Biochemist: The target is the immunity protein Imm1 from Bacillota: MFINDLNCCHEYSDYEEYEQQIRQILYAGQDNEIHLYHEESTDDPCTLSILVKGRQAVVNYFSEDNEEIFASIGDLGREDDFRWQIGGNDYSVAGYQILSIEKALQCASAFFHTQEKPSCIEWEEL

The starting nanobody, numbered sequentially along its chain, is: QVQLVETGGGLVQAGGSLRLSCVASGGFSLVRFVGWFRQAPGKERDFVAGIFLKSGRTYYQDSVKGRFTISRDNAKNTVYLQMNSLKPEDTAVYYCKANVESEDDPLSVYPVWGRGTLVTVSS

Structural biologist: All structures and binding changes here are predicted by computation, with none measured in the lab.

Biochemist: What does R32Y do in the nanobody's CDR1?

Structural biologist: R32 forms a salt bridge with target E124 and rests against L126. Predicted binding is greatly reduced relative to the starting design, our reference. The mutant has no reliable docking position. Tyrosine cannot pair charges with E124, and its rigid ring may fit poorly.

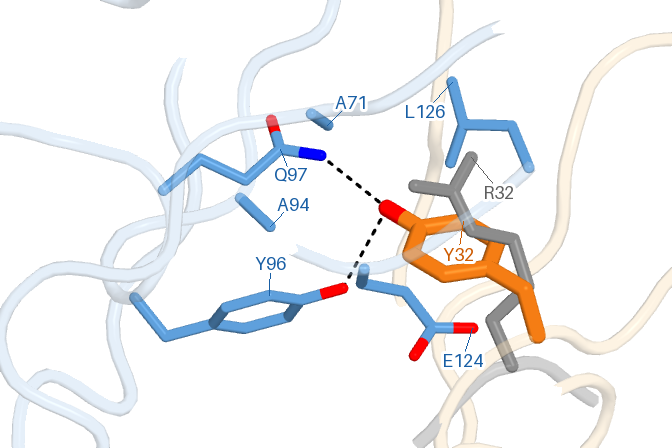
R32Y near target Y96, E124 and L126, with the old side chain gray, the new one orange and target residues blue. Only one of the repeated predictions is pictured each time, with dashes for its possible hydrogen bonds; a bond that most other predictions lack is treated as absent in the text.

Biochemist: And F52I+S108G?

Structural biologist: In CDR2, F52 lies against target I73, L76, Y96 and E124, while S108 in CDR3 hydrogen-bonds to target S92. The pair is predicted to be deleterious. I52 keeps the other partners but loses Y96, and G108 only grazes S92. Either the missing ring or the missing hydroxyl could be responsible.

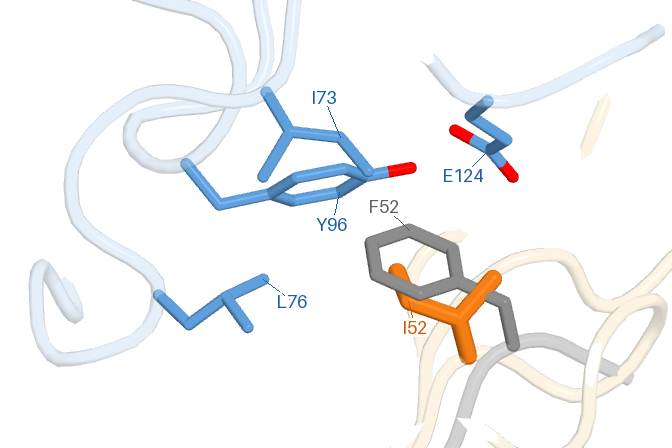
F52I beside target I73, L76, Y96 and E124.

Biochemist: What about F52P+K54L, both in CDR2?

Structural biologist: Besides F52's patch, this involves K54, which touches target E125 and L126 and hydrogen-bonds to the L126 backbone. It is computed to be highly unfavorable, and the binding geometry becomes uncertain. Proline removes the ring and may distort the loop, while leucine's side chain cannot donate a hydrogen bond.

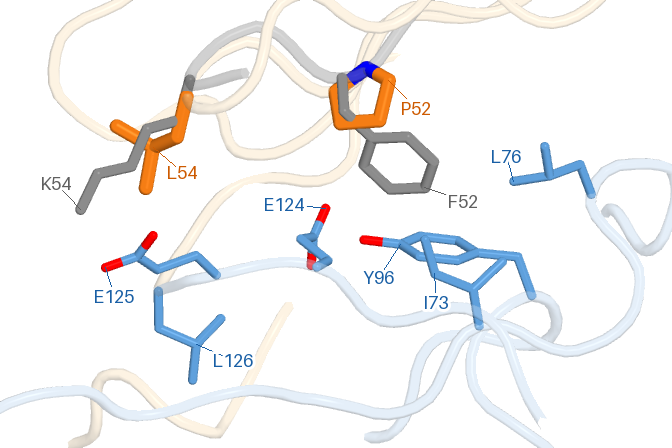
F52P+K54L with target I73, L76, Y96 and E124 through L126.

Biochemist: How does F33S+K97E fare?

Structural biologist: F33 in CDR1 contacts target L76 and Y96. K97 in CDR3 bonds to the backbone of target E79 and forms a salt bridge with D81. Predicted binding falls sharply, with no dependable arrangement of the complex. Serine gives up hydrophobic surface and glutamate would face acidic neighbors, so both are plausible causes.

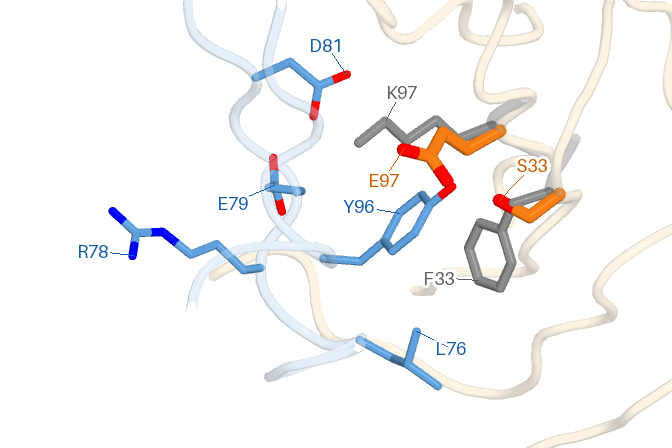
F33S+K97E laid onto the earlier design's pose, near target L76, E79, D81 and Y96.

Biochemist: Suppose we take K97Q+P111F.

Structural biologist: K97 holds target E79 and D81, and P111, also in CDR3, sits against D81. This is predicted to be strongly deleterious. F111 spreads over target E79, D80, D81, A94 and Y96 and bonds to D81 through its backbone, but Q97 hardly reaches E79. The added surface may be a poor trade for lysine's interactions.

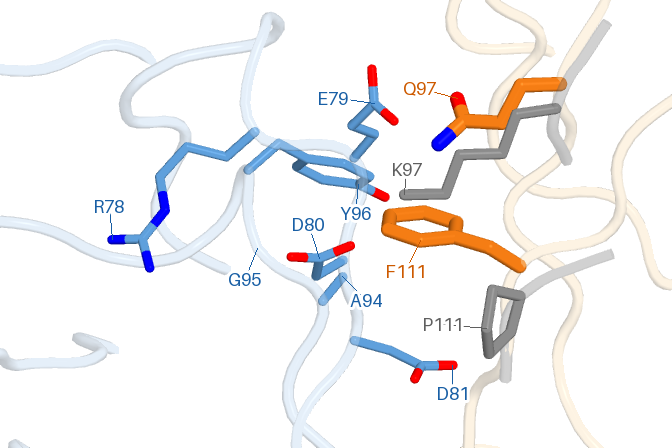
K97Q+P111F near target E79, D80, D81, A94 and Y96.

Biochemist: What happens with F52D+Y59K?

Structural biologist: Both rings belong to CDR2 and touch target L76, and Y59 also contacts and hydrogen-bonds to target E122. Predicted binding is much reduced, and the mutant cannot be placed with confidence. Charged groups probably suit the surface around L76 poorly, and aspartate could also repel target E124.

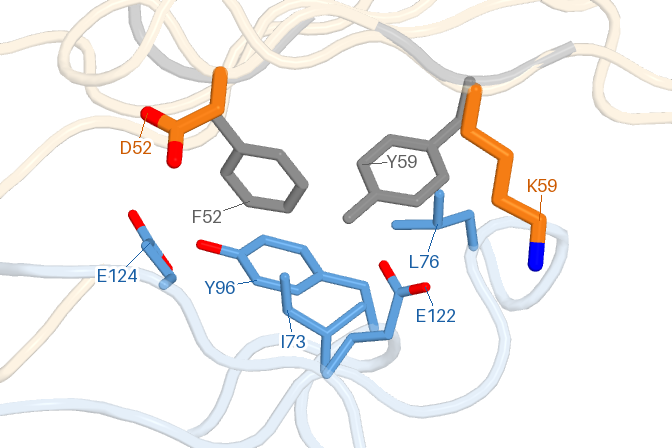
F52D+Y59K laid onto the earlier design's pose, near target I73, L76, Y96, E122 and E124.

Biochemist: And P106I, in CDR3?

Structural biologist: P106 has no consistent contact with the target. The mutation is predicted to be beneficial, and this mutant becomes the reference. I106 reaches target L126, probably adding hydrophobic contact at a previously unused position. Removing proline may also let the loop adjust.

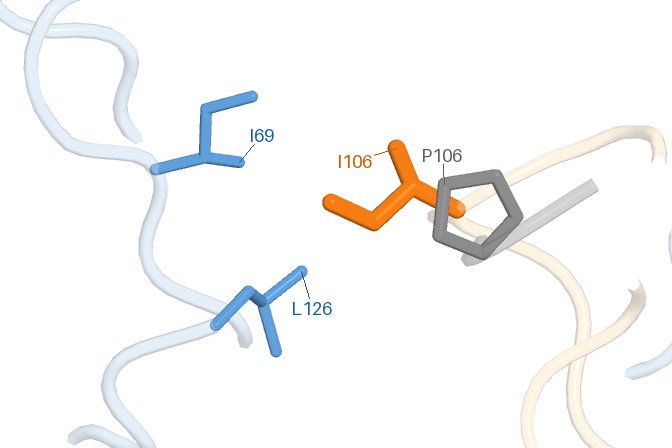
P106I beside target I69 and L126.

Biochemist: With I106 in place, what does K97N+V109Y do?

Structural biologist: K97 engages target E79 and D81. V109 in CDR3 rests on target A94 and shares a backbone hydrogen bond with S92. The result is computed to be very unfavorable. Y109 makes contacts and hydrogen bonds around target D81, V93 and A94, yet N97 loses its hold and nanobody F33 leaves target Y96. Losing lysine may be costly, or the large ring may displace its neighbors.

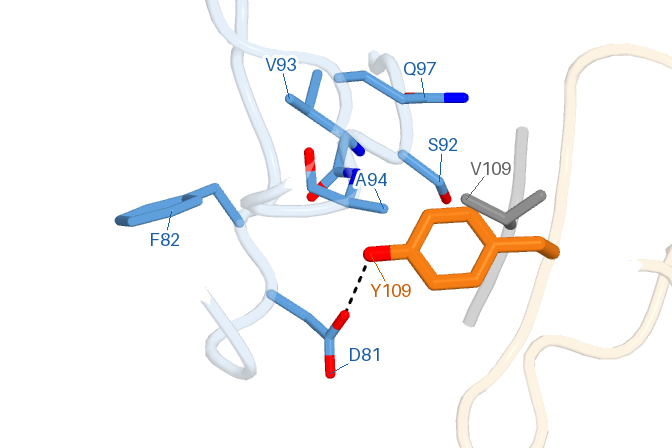
V109Y among target D81, S92, V93 and A94.

Biochemist: How about F52P+P111T?

Structural biologist: F52 covers target I73, L76, Y96 and E124, and P111 touches D81. Predicted binding drops steeply. T111 hydrogen-bonds to D81, but P52 only brushes E124, and nanobody K97 loses its bonds to E79 and D81. I suspect the missing ring, since every mutant lacking it fares badly, though none changes F52 alone.

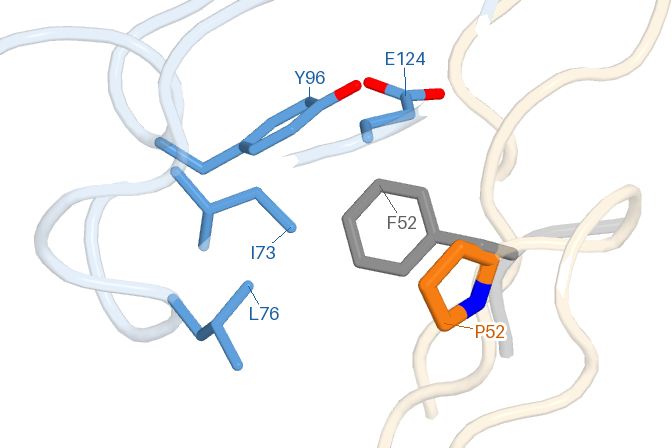
F52P near target I73, L76, Y96 and E124.

Biochemist: What does P111S do by itself?

Structural biologist: It replaces the proline lying against target D81 and is predicted to be neutral, so the reference stays. Serine offers a hydroxyl and a backbone NH, which proline lacks, and both backbone and side chain bond to D81. Nanobody K97 loses its salt bridge there, so the gain and loss may cancel.

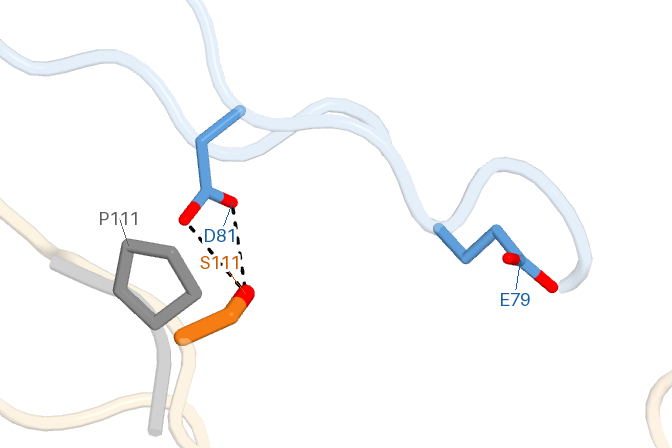
P111S beside target E79 and D81.

Biochemist: And Y59E+N99D?

Structural biologist: Y59 touches target L76 and hydrogen-bonds to E122, while N99 in CDR3 lies against target Y96. Together they are computed to be strongly unfavorable. E59 keeps L76 but loses E122, and D99 still meets Y96. Both add negative charge facing an acidic target, so repulsion is a likely contributor.

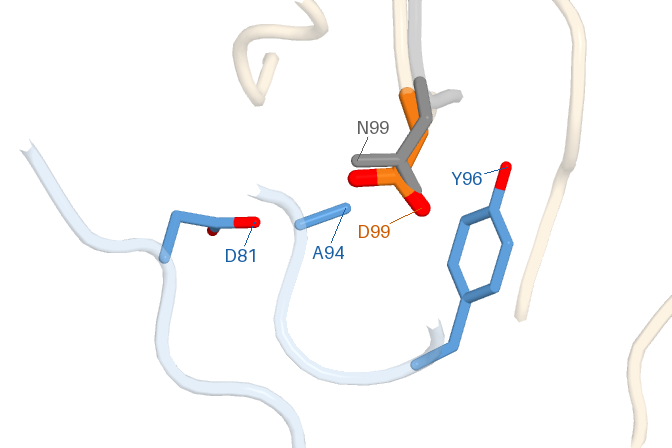
N99D near target D81, A94 and Y96.

Biochemist: What comes of V109S+P111S?

Structural biologist: V109 contacts target S92 and A94 along a strand, and P111 contacts D81. Predicted binding is improved, making this the new reference. S111 again bonds to D81, while S109 touches S92 and A94 only lightly. The R32 and K97 salt bridges disappear. Since P111S alone is neutral, V109S seems to matter, at least in combination, though the contacts do not explain why.

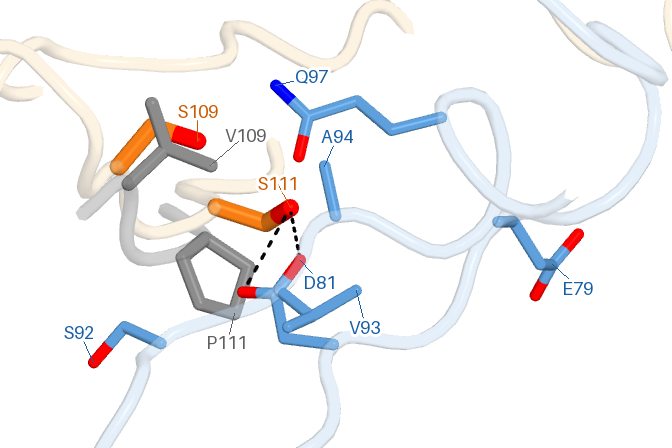
V109S+P111S with target D81, S92 and A94.

Biochemist: On that background, what about K97G?

Structural biologist: K97 now lies along target E79 and hydrogen-bonds to its backbone. Removing the side chain is predicted to be deleterious. Glycine makes no lasting target contact, suggesting that lysine's reach and charge help even without the D81 salt bridge. Added flexibility could also hurt.

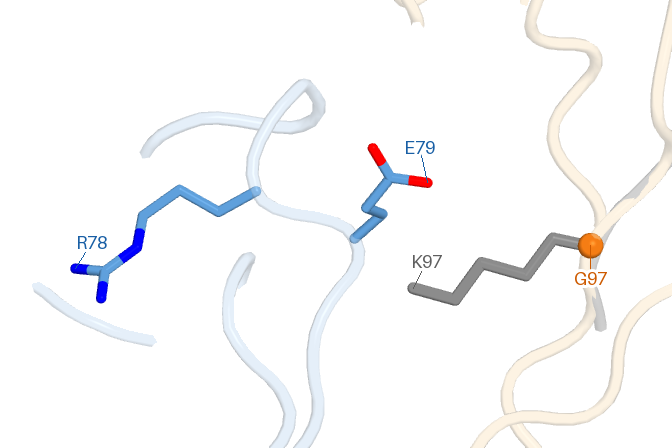
K97G near target R78 and E79.

Biochemist: How does R32V+F33W turn out?

Structural biologist: In CDR1, R32 lies against target E124 and L126, and F33 against L76 and Y96. Predicted binding is far weaker. W33 retains both partners, while V32 keeps only L126. Nanobody F47 also loses target L76. Arginine's absence or tryptophan's bulk could each explain it.

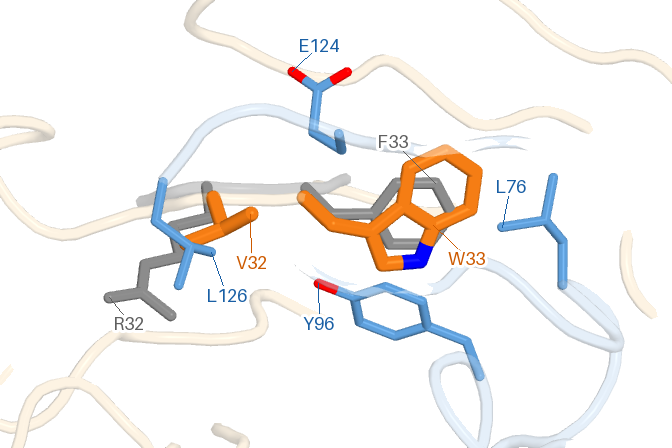
R32V+F33W with target L76, Y96, E124 and L126.

Biochemist: And R32G alone?

Structural biologist: This removes the side chain spanning target E124 and L126, and is computed to be highly unfavorable. G32 scarcely touches E124. Taken with R32Y, it suggests that this spot needs both length and positive charge, which neither glycine nor tyrosine supplies together.

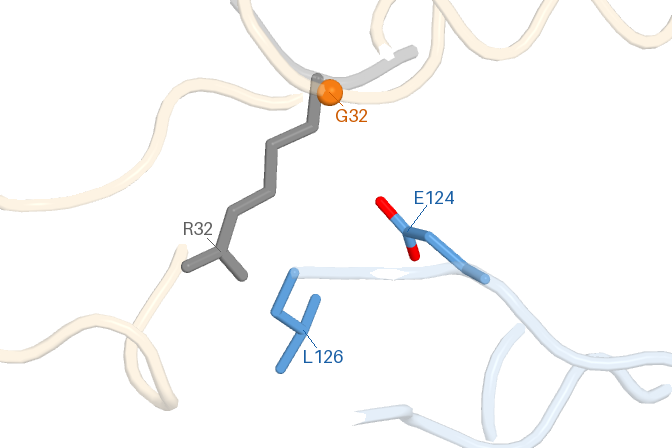
R32G beside target E124 and L126.

Biochemist: What is the effect of Y59L+S108T?

Structural biologist: Y59 contacts target L76 and bonds to E122, whereas S108 now only skims target S92. The pair is predicted to be markedly deleterious. T108 sits closer against S92, and L59 keeps L76 but cannot bond to E122. Losing tyrosine's hydroxyl is a plausible cause, although threonine's effect is not isolated.

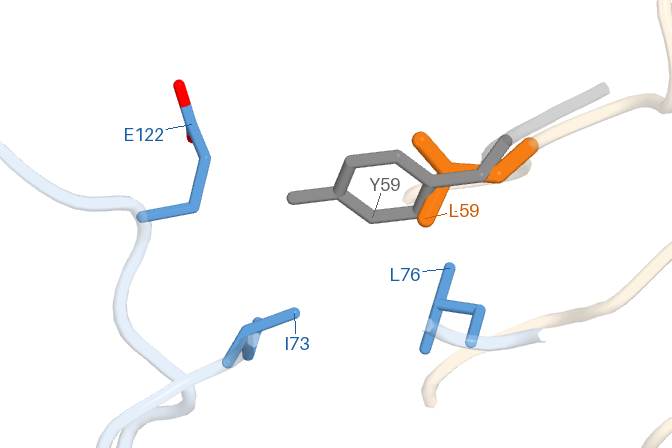
Y59L near target I73, L76 and E122.

Biochemist: What about E101R+Y110T in CDR3?

Structural biologist: E101 has no persistent target contact, and Y110 just grazes target D81. The combination is computed to be favorable and becomes the reference. Neither new residue adds contact, but nanobody R32 regains its salt bridge with E124, and Y59 settles against target I73 and E122. A more positive charge may suit this acidic target, or the loop may shift. Neither mutation can be credited separately.

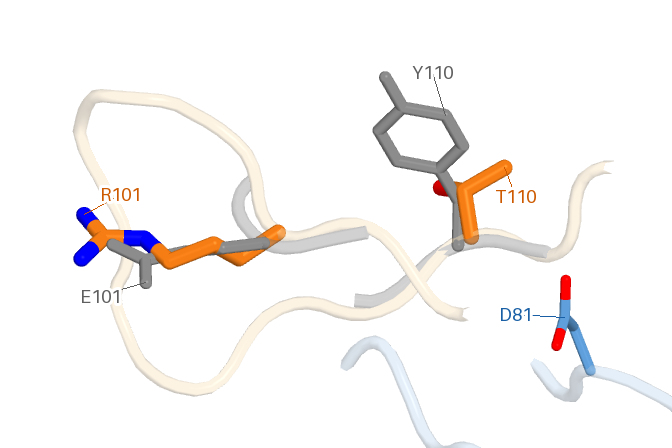
E101R+Y110T with target D81.

Biochemist: And I106L?

Structural biologist: I106 rests against target L126. Predicted binding is essentially unchanged, so isoleucine stays. L106 only brushes target I69 and L126, while neighboring nanobody L107 picks up L126, perhaps compensating.

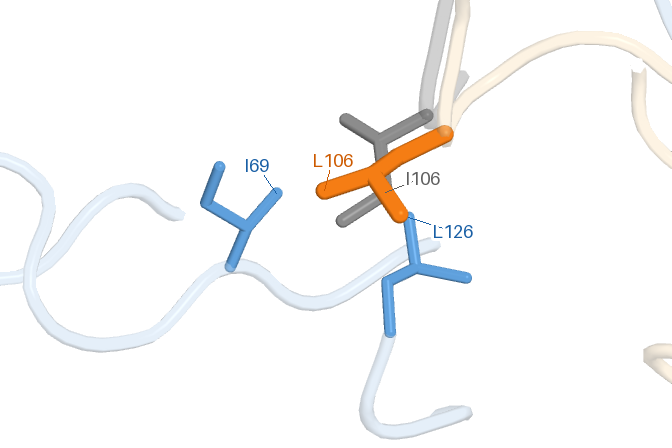
I106L beside target I69 and L126.

Biochemist: Which design is best overall?

Structural biologist: The one carrying E101R+P106I+V109S+Y110T+P111S, all in CDR3. Its predicted binding is greatly improved over the start, and its interface is modelled with confidence.

Its sequence is: QVQLVETGGGLVQAGGSLRLSCVASGGFSLVRFVGWFRQAPGKERDFVAGIFLKSGRTYYQDSVKGRFTISRDNAKNTVYLQMNSLKPEDTAVYYCKANVRSEDDILSSTSVWGRGTLVTVSS

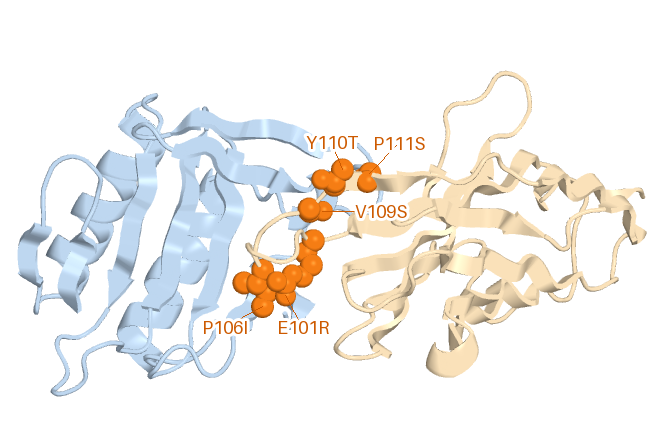
The whole final complex, with the target pale blue, the nanobody pale orange and the side chains that differ from the start as orange spheres.

Biochemist: So what does this target want from a binder?

Structural biologist: The predictions favor aromatic cover on a hydrophobic patch, with positive charges and hydrogen-bond donors meeting the acids around it. Nanobody F33 and F52 cover target L76 and Y96, and Y59 joins them at L76 while bonding to E122. The evidence for these rings comes only from paired mutations.

Single mutations support keeping R32 against target E124 and L126, and K97 against E79. Nanobody R45, K54 and R57 also meet target E79, E125 and E122, respectively, though their individual value is untested.

In CDR3, the predictions favor isoleucine or leucine at 106 near target L126, serines together at 109 and 111 beside target S92 and D81, and R101 paired with T110. They argue against stripping away the rings, shortening R32 or K97, and introducing acidic side chains at the interface. Extra contacts from bulky residues at 109 or 111 do not rescue predicted binding when K97 is lost.